The target is an OmpA-like domain-containing protein from Gammaproteobacteria.

Target sequence: MNSTRTPRHFRLTQILAATSLILLGNPAGASELLFPTTEAEIVKALSLAPETTLQVKSLGKGLQAVKTEPPKVGALIHFDTNSATIKTESYPLLREYANALQGSLTDVVLEIAGHTDSQGSEEYNKGLSIRRAQKVKEFLVLAYQIDAHRLTIKSYGESQPIAPNTTLEGREQNRRVEFIRVR

Starting minibinder sequence: MTEEERKANLKEVIELIHLVAKNTKKQMQKIKNAGNPSEEDYILLALYARTLKELFAQRAALQ

In silico complex, binder last:
């Protein structure tokens, strides 16, 4: 048998993970969103493909698909207030994503998900998060020539906070983009 | 913003201007060489122009 689907180093960690970013089903690790800032960290966080079926060719036994959440990372891409204009301090982070997508992640398709804090209406925040995600996609396509079909857009507005909206620090964390590996 | 941050941001913006300008030129050449350029080709060129304008404004703000 080869293989385990991940030949050779089929470490328990790859078999036991209930979620894409944690091992052994650790709920605290499962809920914790990573914010990689370098090409190497981005590649590491997004290297495992979303697995929806298992191959049966290894021995004819049906293996159950292990439902894991797709690999997902956060990015604190800063925008001007009430705007989709990307602040210049965020350009190096976008370069790191572009380098990853041009290199080790060259076959990867990502969803760009926009998120806001809870200030403003739900409708306003949904529209703002769409425009912000679109601007991030445009930047990667136009500056770095990432194929537009590799980048899809989704917007959550304020509906998916990761920190309390009652503090400045929490709102800053909620004002983020997430990159989700969809293929 | 510190002076070191401003200089680093300015350097990044200048590099992005060069990249986007190069890609804009490539898109213009693609349209020129096409027998029947698509609507998407022209929309993309307009996005390049808008992006360059935005980068120029950011460069001016950092200088």
């Amino acid at each position: 048998m080869n293989s385990t689907r991940t030949p050779r180093h089929f470490r328990l960690t790859q078999i036991l993970a209930a979620t894409s970013l944690i091992l052994l089903g650790n709920p605290a690790g499962a809920s914790e969103l990573l914010f990689p800032t370098t090409e190497a960290e981005i590649v590491k966080a997004l290297s495992l493909a979303p697995e929806t079926t298992l191959q049966v060719k290894s021995l004819g036994k049906g293996l159950q698909a292990v439902k894991t959440e797709p690999p997902k990372v956060g990015a604190l891409i800063h925008f001007d207030t009430n705007s989709a204009t990307i602040k210049t301090e965020s350009y190096p982070l976008l370069r790191e994503y572009a380098n990853a997508l041009q290199g080790s992640l060259t076959d990867v398709v990502l969803e760009i998900a926009g998120h806001t804090d809870s200030q403003g209406s739900e409708e306003y925040n949904k529209g703002l998060s769409i425009r912000r995600a679109q601007k991030v996609k445009e930047f990667l396509v136009l500056a770095y020539q990432i194929d537009a079909h590799r980048l899809t857009i989704k917007s959550y507005g304020e509906s998916q906070p990761i920190a309390p909206n009652t503090t400045l620090e929490g709102r800053e964390q909620n004002r983020r983009v997430e990159f989700i590996r969809v293929r | 913003m510190t002076e070191e941050e401003r200089k680093a941001n300015l350097k990044e913006v200048i590099e992005l201007i060069h990249l986007v300008a190069k890609n804009t030129k490539k898109q213009m050449q693609k349209i020129k060489n096409a027998g029947n350029p698509s609507e998407e080709d022209y929309i993309l060129l307009a996005l390049y122009a808008r992006t360059l304008k935005e980068l120029f404004a950011q460069r001016a703000a950092l200088q």

All structures and binding outcomes here are computed predictions, not measurements.

The first trial changes the binder's asparagine 23 to phenylalanine. In helix 1, Asn23 hydrogen-bonds to the backbone of target Leu142 and Ala143 and rests against Gln145. The predicted effect on binding is strongly negative. Phe23 keeps only the Gln145 contact, and the binder's Leu19 and Gln58 also lose contacts. The likely cause is that a phenyl ring cannot replace the amide's hydrogen bonds.

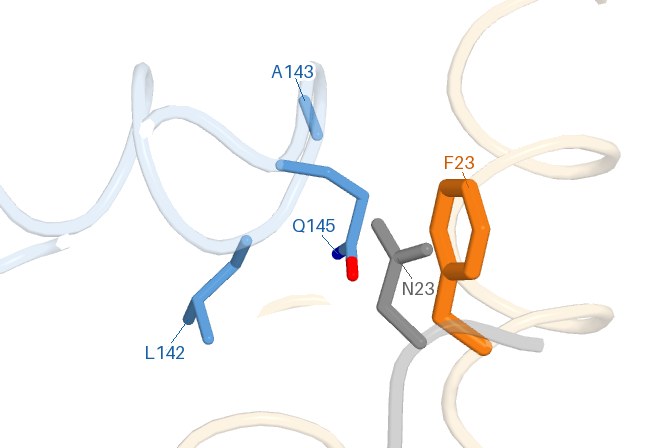
Asparagine 23 (gray, old side chain) to phenylalanine (orange, new), with target Leu142, Ala143 and Gln145 (blue). Each close-up shows one of several predicted models, with close polar atoms joined by dashes; a bond that most other predictions lack is treated as absent in the text.

Next, in binder helix 2, comes glutamine 58 to leucine. Gln58 hydrogen-bonds to the target's Ile86 backbone and Tyr91, and lies against Thr88 and Tyr91. Predicted binding strength is lower than for the best design so far. Leu58 touches only Thr88, suggesting that this spot needs a polar group as well as bulk.

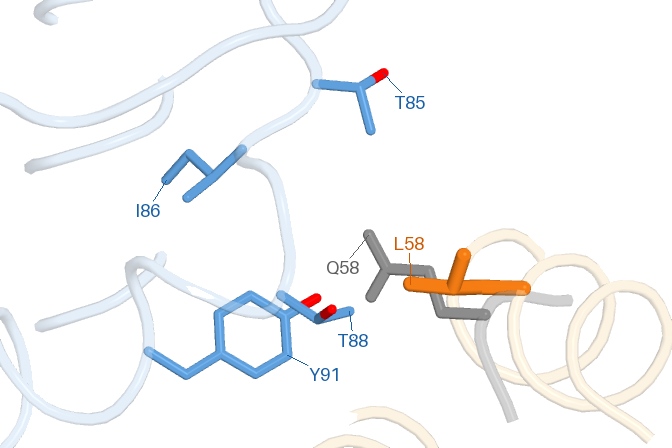
Glutamine 58 to leucine, with target Thr85, Ile86, Thr88 and Tyr91.

Glutamate 54 to aspartate shortens a helix 2 side chain that forms a salt bridge with target Lys135. The substitution is computed to be unfavorable for binding. Asp54 has no lasting target contact, and the bridge from binder Arg50 to target Glu138 also disappears. Aspartate keeps the charge but probably lacks the reach.

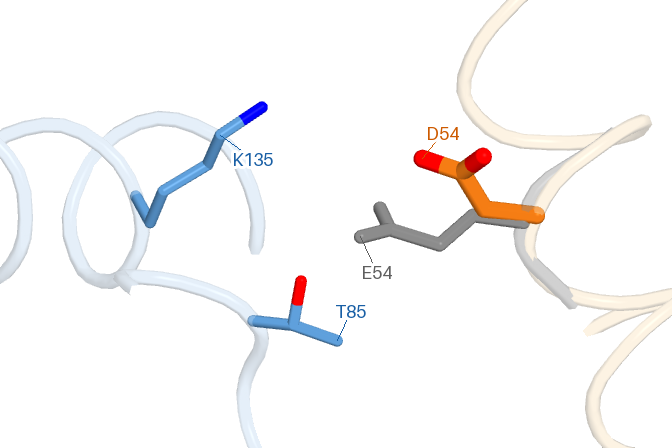
Glutamate 54 to aspartate, with target Thr85 and Lys135.

Leucine 19 to phenylalanine enlarges a helix 1 residue that sits against target Tyr144. This mutant is expected to bind far less avidly than the best design so far. No reliable bound arrangement emerges, so crowding by the ring is only a guess.

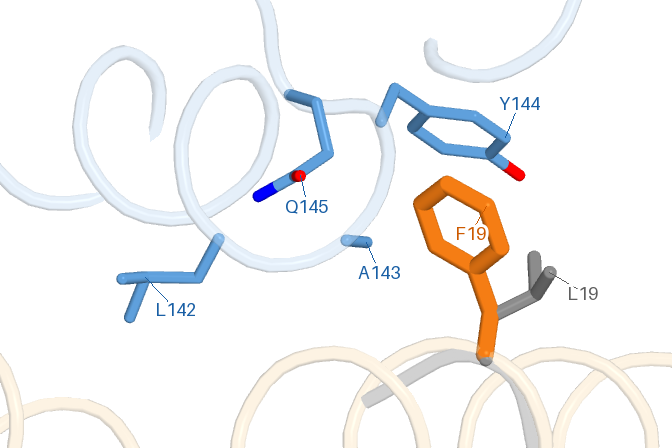
Leucine 19 to phenylalanine, overlaid on the earlier design's pose, with target Leu142, Ala143, Tyr144 and Gln145.

Near the end of helix 2, where the binder touches target Thr88, the trial is leucine 62 to histidine. Predicted affinity is about level. His62 keeps the contact and adds a hydrogen bond to Thr88, but binder Gln58 loses its own hydrogen bonds. The gains and losses may cancel.

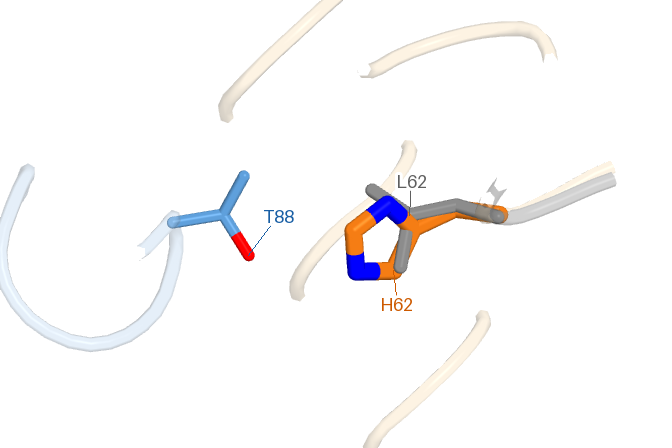
Leucine 62 to histidine, with the old binder overlaid on the new pose and target Thr88 drawn.

Leucine 47 to lysine alters a helix 2 residue that only grazes target Glu138 and Leu142. Incorporating it is predicted to leave affinity essentially unchanged. Lys47 is just as peripheral and forms no salt bridge with Glu138, which probably explains why the charge adds nothing.

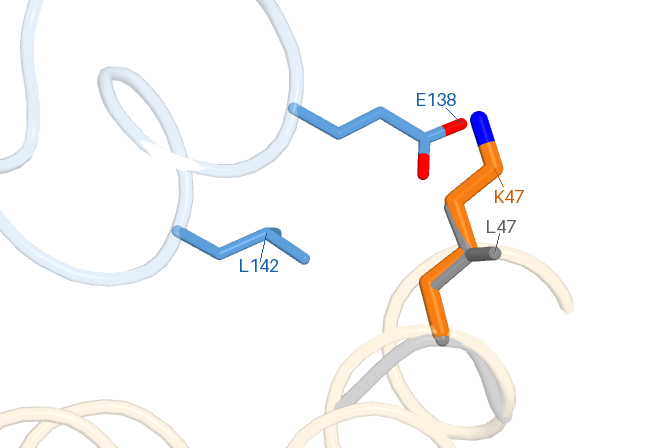
Leucine 47 to lysine, with the old binder overlaid on the new pose and target Glu138 and Leu142 drawn.

Glutamate 12 to glutamine removes a charge from helix 1. Glu12 lies against target Tyr91 and Pro92 and forms a salt bridge with Arg95. The modelled effect on binding is negative. Gln12 keeps the packing and now hydrogen-bonds to Arg95, while binder Gln58 stops packing against Tyr91. These shifts alone do not establish the cause.

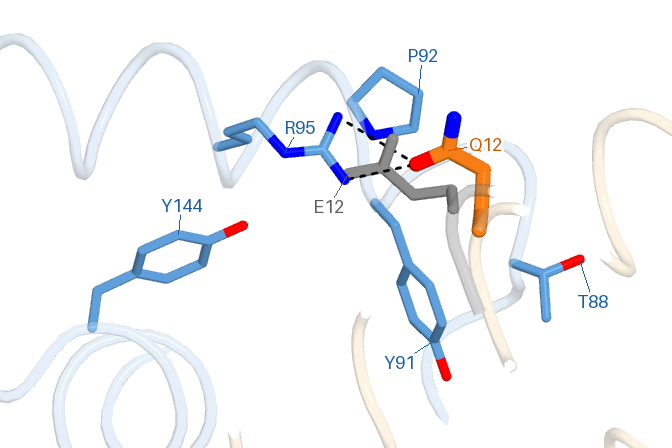
Glutamate 12 to glutamine, with target Thr88, Tyr91, Pro92, Arg95 and Tyr144.

Glutamate 12 to serine puts a much smaller residue at the same site beside target Tyr91, Pro92 and Arg95. Predicted binding strength is roughly level with the best design so far. Ser12 touches only Tyr91, and binder Gln58 again loses its packing there. The salt bridge therefore seems dispensable, and the contacts do not explain why glutamine fares worse than serine.

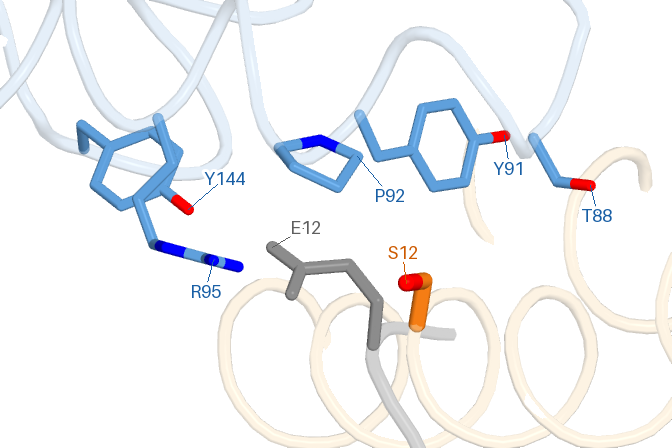
Glutamate 12 to serine, with target Thr88, Tyr91, Pro92, Arg95 and Tyr144.

Asparagine 23 to threonine replaces the binder amide that bonds to the backbone of target Leu142 and Ala143. The computed effect is highly unfavorable, and the binder cannot be placed with confidence. Threonine is polar, but its shorter, branched side chain probably cannot reproduce those bonds.

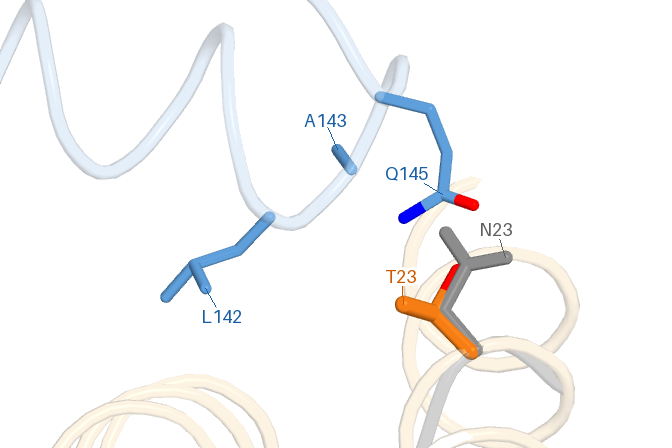
Asparagine 23 to threonine, overlaid on the earlier design's pose, with target Leu142, Ala143 and Gln145.

One turn further along helix 1 comes lysine 26 to isoleucine. Lys26 only brushes target Gln145. The mutant is predicted to bind less avidly than the best design so far. Ile26 makes no persistent target contact, though losing so faint a touch hardly explains the result.

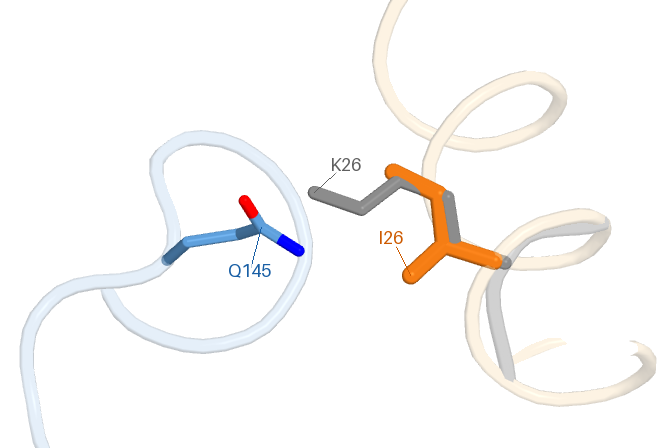
Lysine 26 to isoleucine, with target Gln145.

Leucine 62 to glutamine revisits the binder residue resting on target Thr88. Predicted affinity stays about even. Gln62 trades packing for a hydrogen bond to Thr88, while binder Gln58 loses its hold on target Tyr91. As with histidine, a new bond here seems to be offset next door.

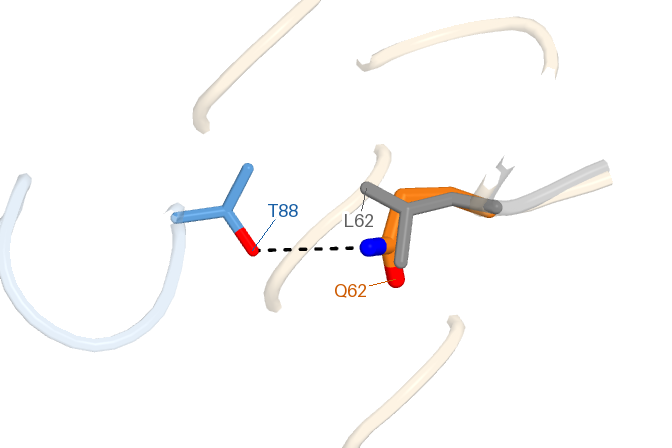
Leucine 62 to glutamine, with target Thr88.

Leucine 62 to alanine trims that same Thr88-facing side chain to a methyl group. Incorporating it is predicted to boost affinity, and the variant becomes the best design so far. Ala62 has no steady target contact, and a like-charge approach between binder Arg50 and target Lys135 drops away. Since leucine, histidine and glutamine fare alike, reduced bulk may let the helix settle more comfortably.

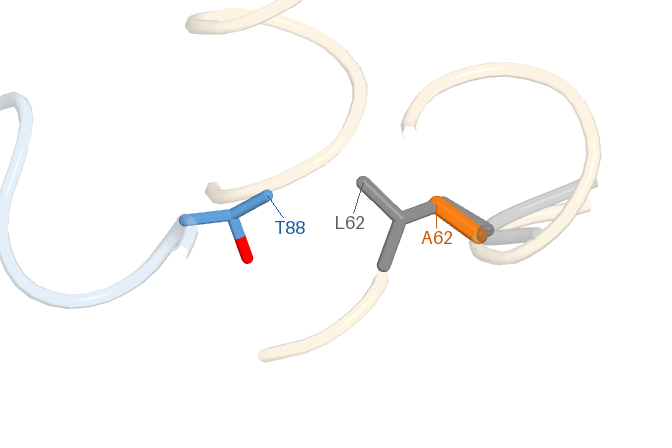
Leucine 62 to alanine, with target Thr88.

With Ala62 carried forward, the next trial is leucine 16 to valine. In helix 1, Leu16 nestles among target Tyr91, Phe139 and Tyr144. The predicted effect on binding is positive, making this the best design so far. Val16 keeps Tyr91 and Phe139 but leaves Tyr144, and binder Gln58 shifts its packing from Tyr91 to Thr85. A smaller hydrophobic residue may fit this aromatic patch better. The return of the Arg50 approach to Lys135 suggests that this repulsion is tolerable.

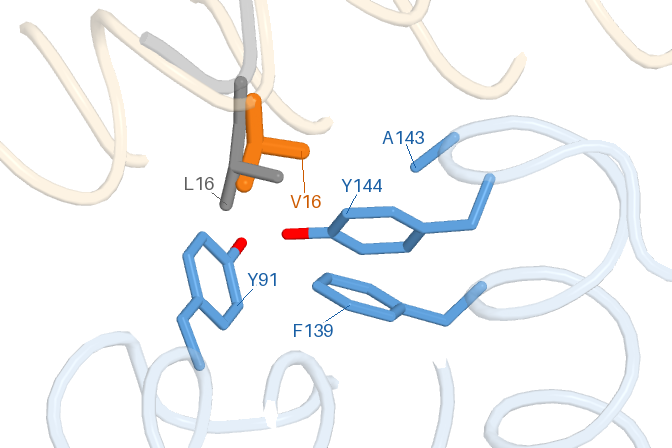
Leucine 16 to valine, with target Tyr91, Phe139, Ala143 and Tyr144.

On the design carrying Val16 and Ala62, glutamate 15 to asparagine replaces a helix 1 residue that now forms a salt bridge with target Arg95. Modelled binding strength is about level with the best design so far. Asn15 scarcely reaches Arg95, so this bridge also appears to contribute little.

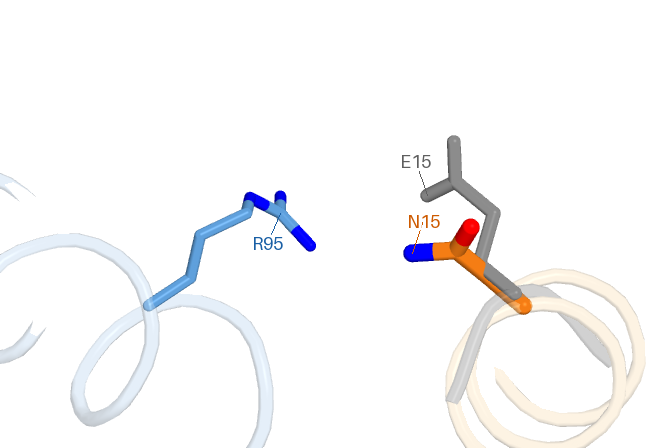
Glutamate 15 to asparagine, with target Arg95.

Asparagine 23 to glutamate puts a longer, charged side chain where the binder hydrogen-bonds to target Leu142 and Ala143. This is predicted to be very unfavorable for binding. Glu23 touches only Gln145, and binder Leu47 loses contact with Glu138. Backbone carbonyls at the end of a target helix are the likely partners of Asn23, and a carboxylate cannot donate hydrogen bonds to them.

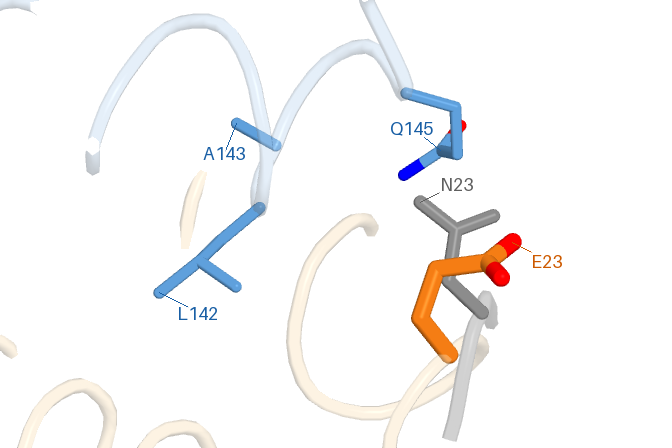
Asparagine 23 to glutamate, with target Leu142, Ala143 and Gln145.

Leucine 47 to tyrosine changes a binder residue that by now rests on target Glu138 and Leu142. The mutant is expected to bind much as the best design so far does. Tyr47 keeps only the Glu138 contact. Together with the lysine result, this suggests a tolerant position at the edge of the interface.

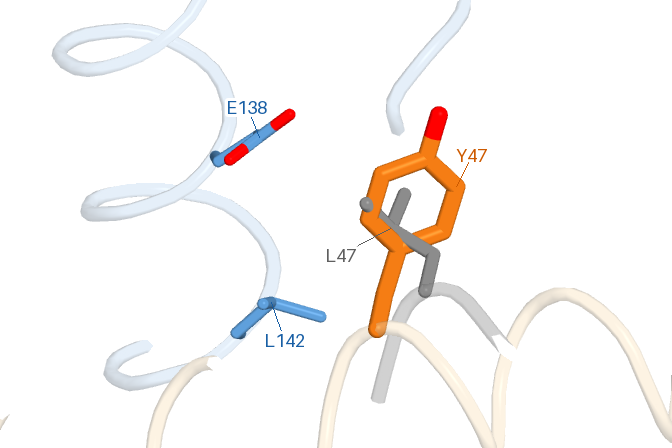
Leucine 47 to tyrosine, with target Glu138 and Leu142.

The best design overall combines leucine 16 to valine with leucine 62 to alanine. Its modelled interface is confident, and it is predicted to bind far better than the starting design.

Final sequence: MTEEERKANLKEVIEVIHLVAKNTKKQMQKIKNAGNPSEEDYILLALYARTLKELFAQRAAAQ

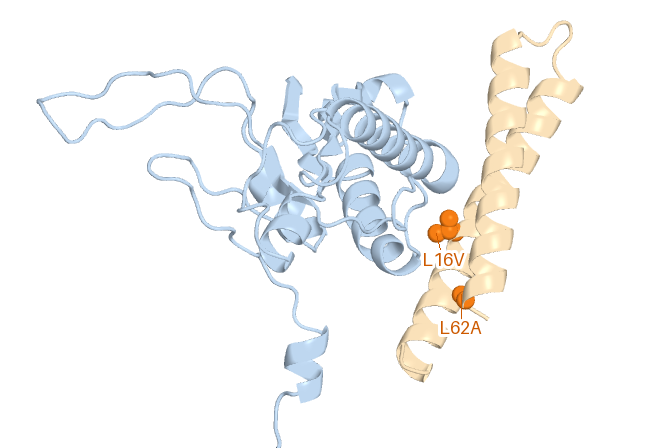
The final complex, with the target pale blue, the binder pale orange and the side chains that differ from the start as orange spheres.

For this target, the predictions favor precise polar contacts around a compact hydrophobic center. Binder position 23 wants asparagine to bond with the backbone of target Leu142 and Ala143, and aromatic, branched and acidic replacements all fare badly. Position 58 favors glutamine for hydrogen bonds to target Ile86 and Tyr91, and position 54 favors an acid long enough to reach target Lys135. Against the target's Tyr91, Phe139 and Tyr144, modest hydrophobic side chains do best: valine at 16 and leucine at 19. Position 62 prefers a small alanine, while 15 and 47 accept the alternatives tried.

The predictions argue against phenylalanine at 19, aspartate at 54 and leucine at 58, and, for less clear reasons, glutamine at 12 and isoleucine at 26. They also discourage adding contacts for their own sake, since new hydrogen bonds to target Thr88 bring no predicted gain and both improvements come from smaller side chains.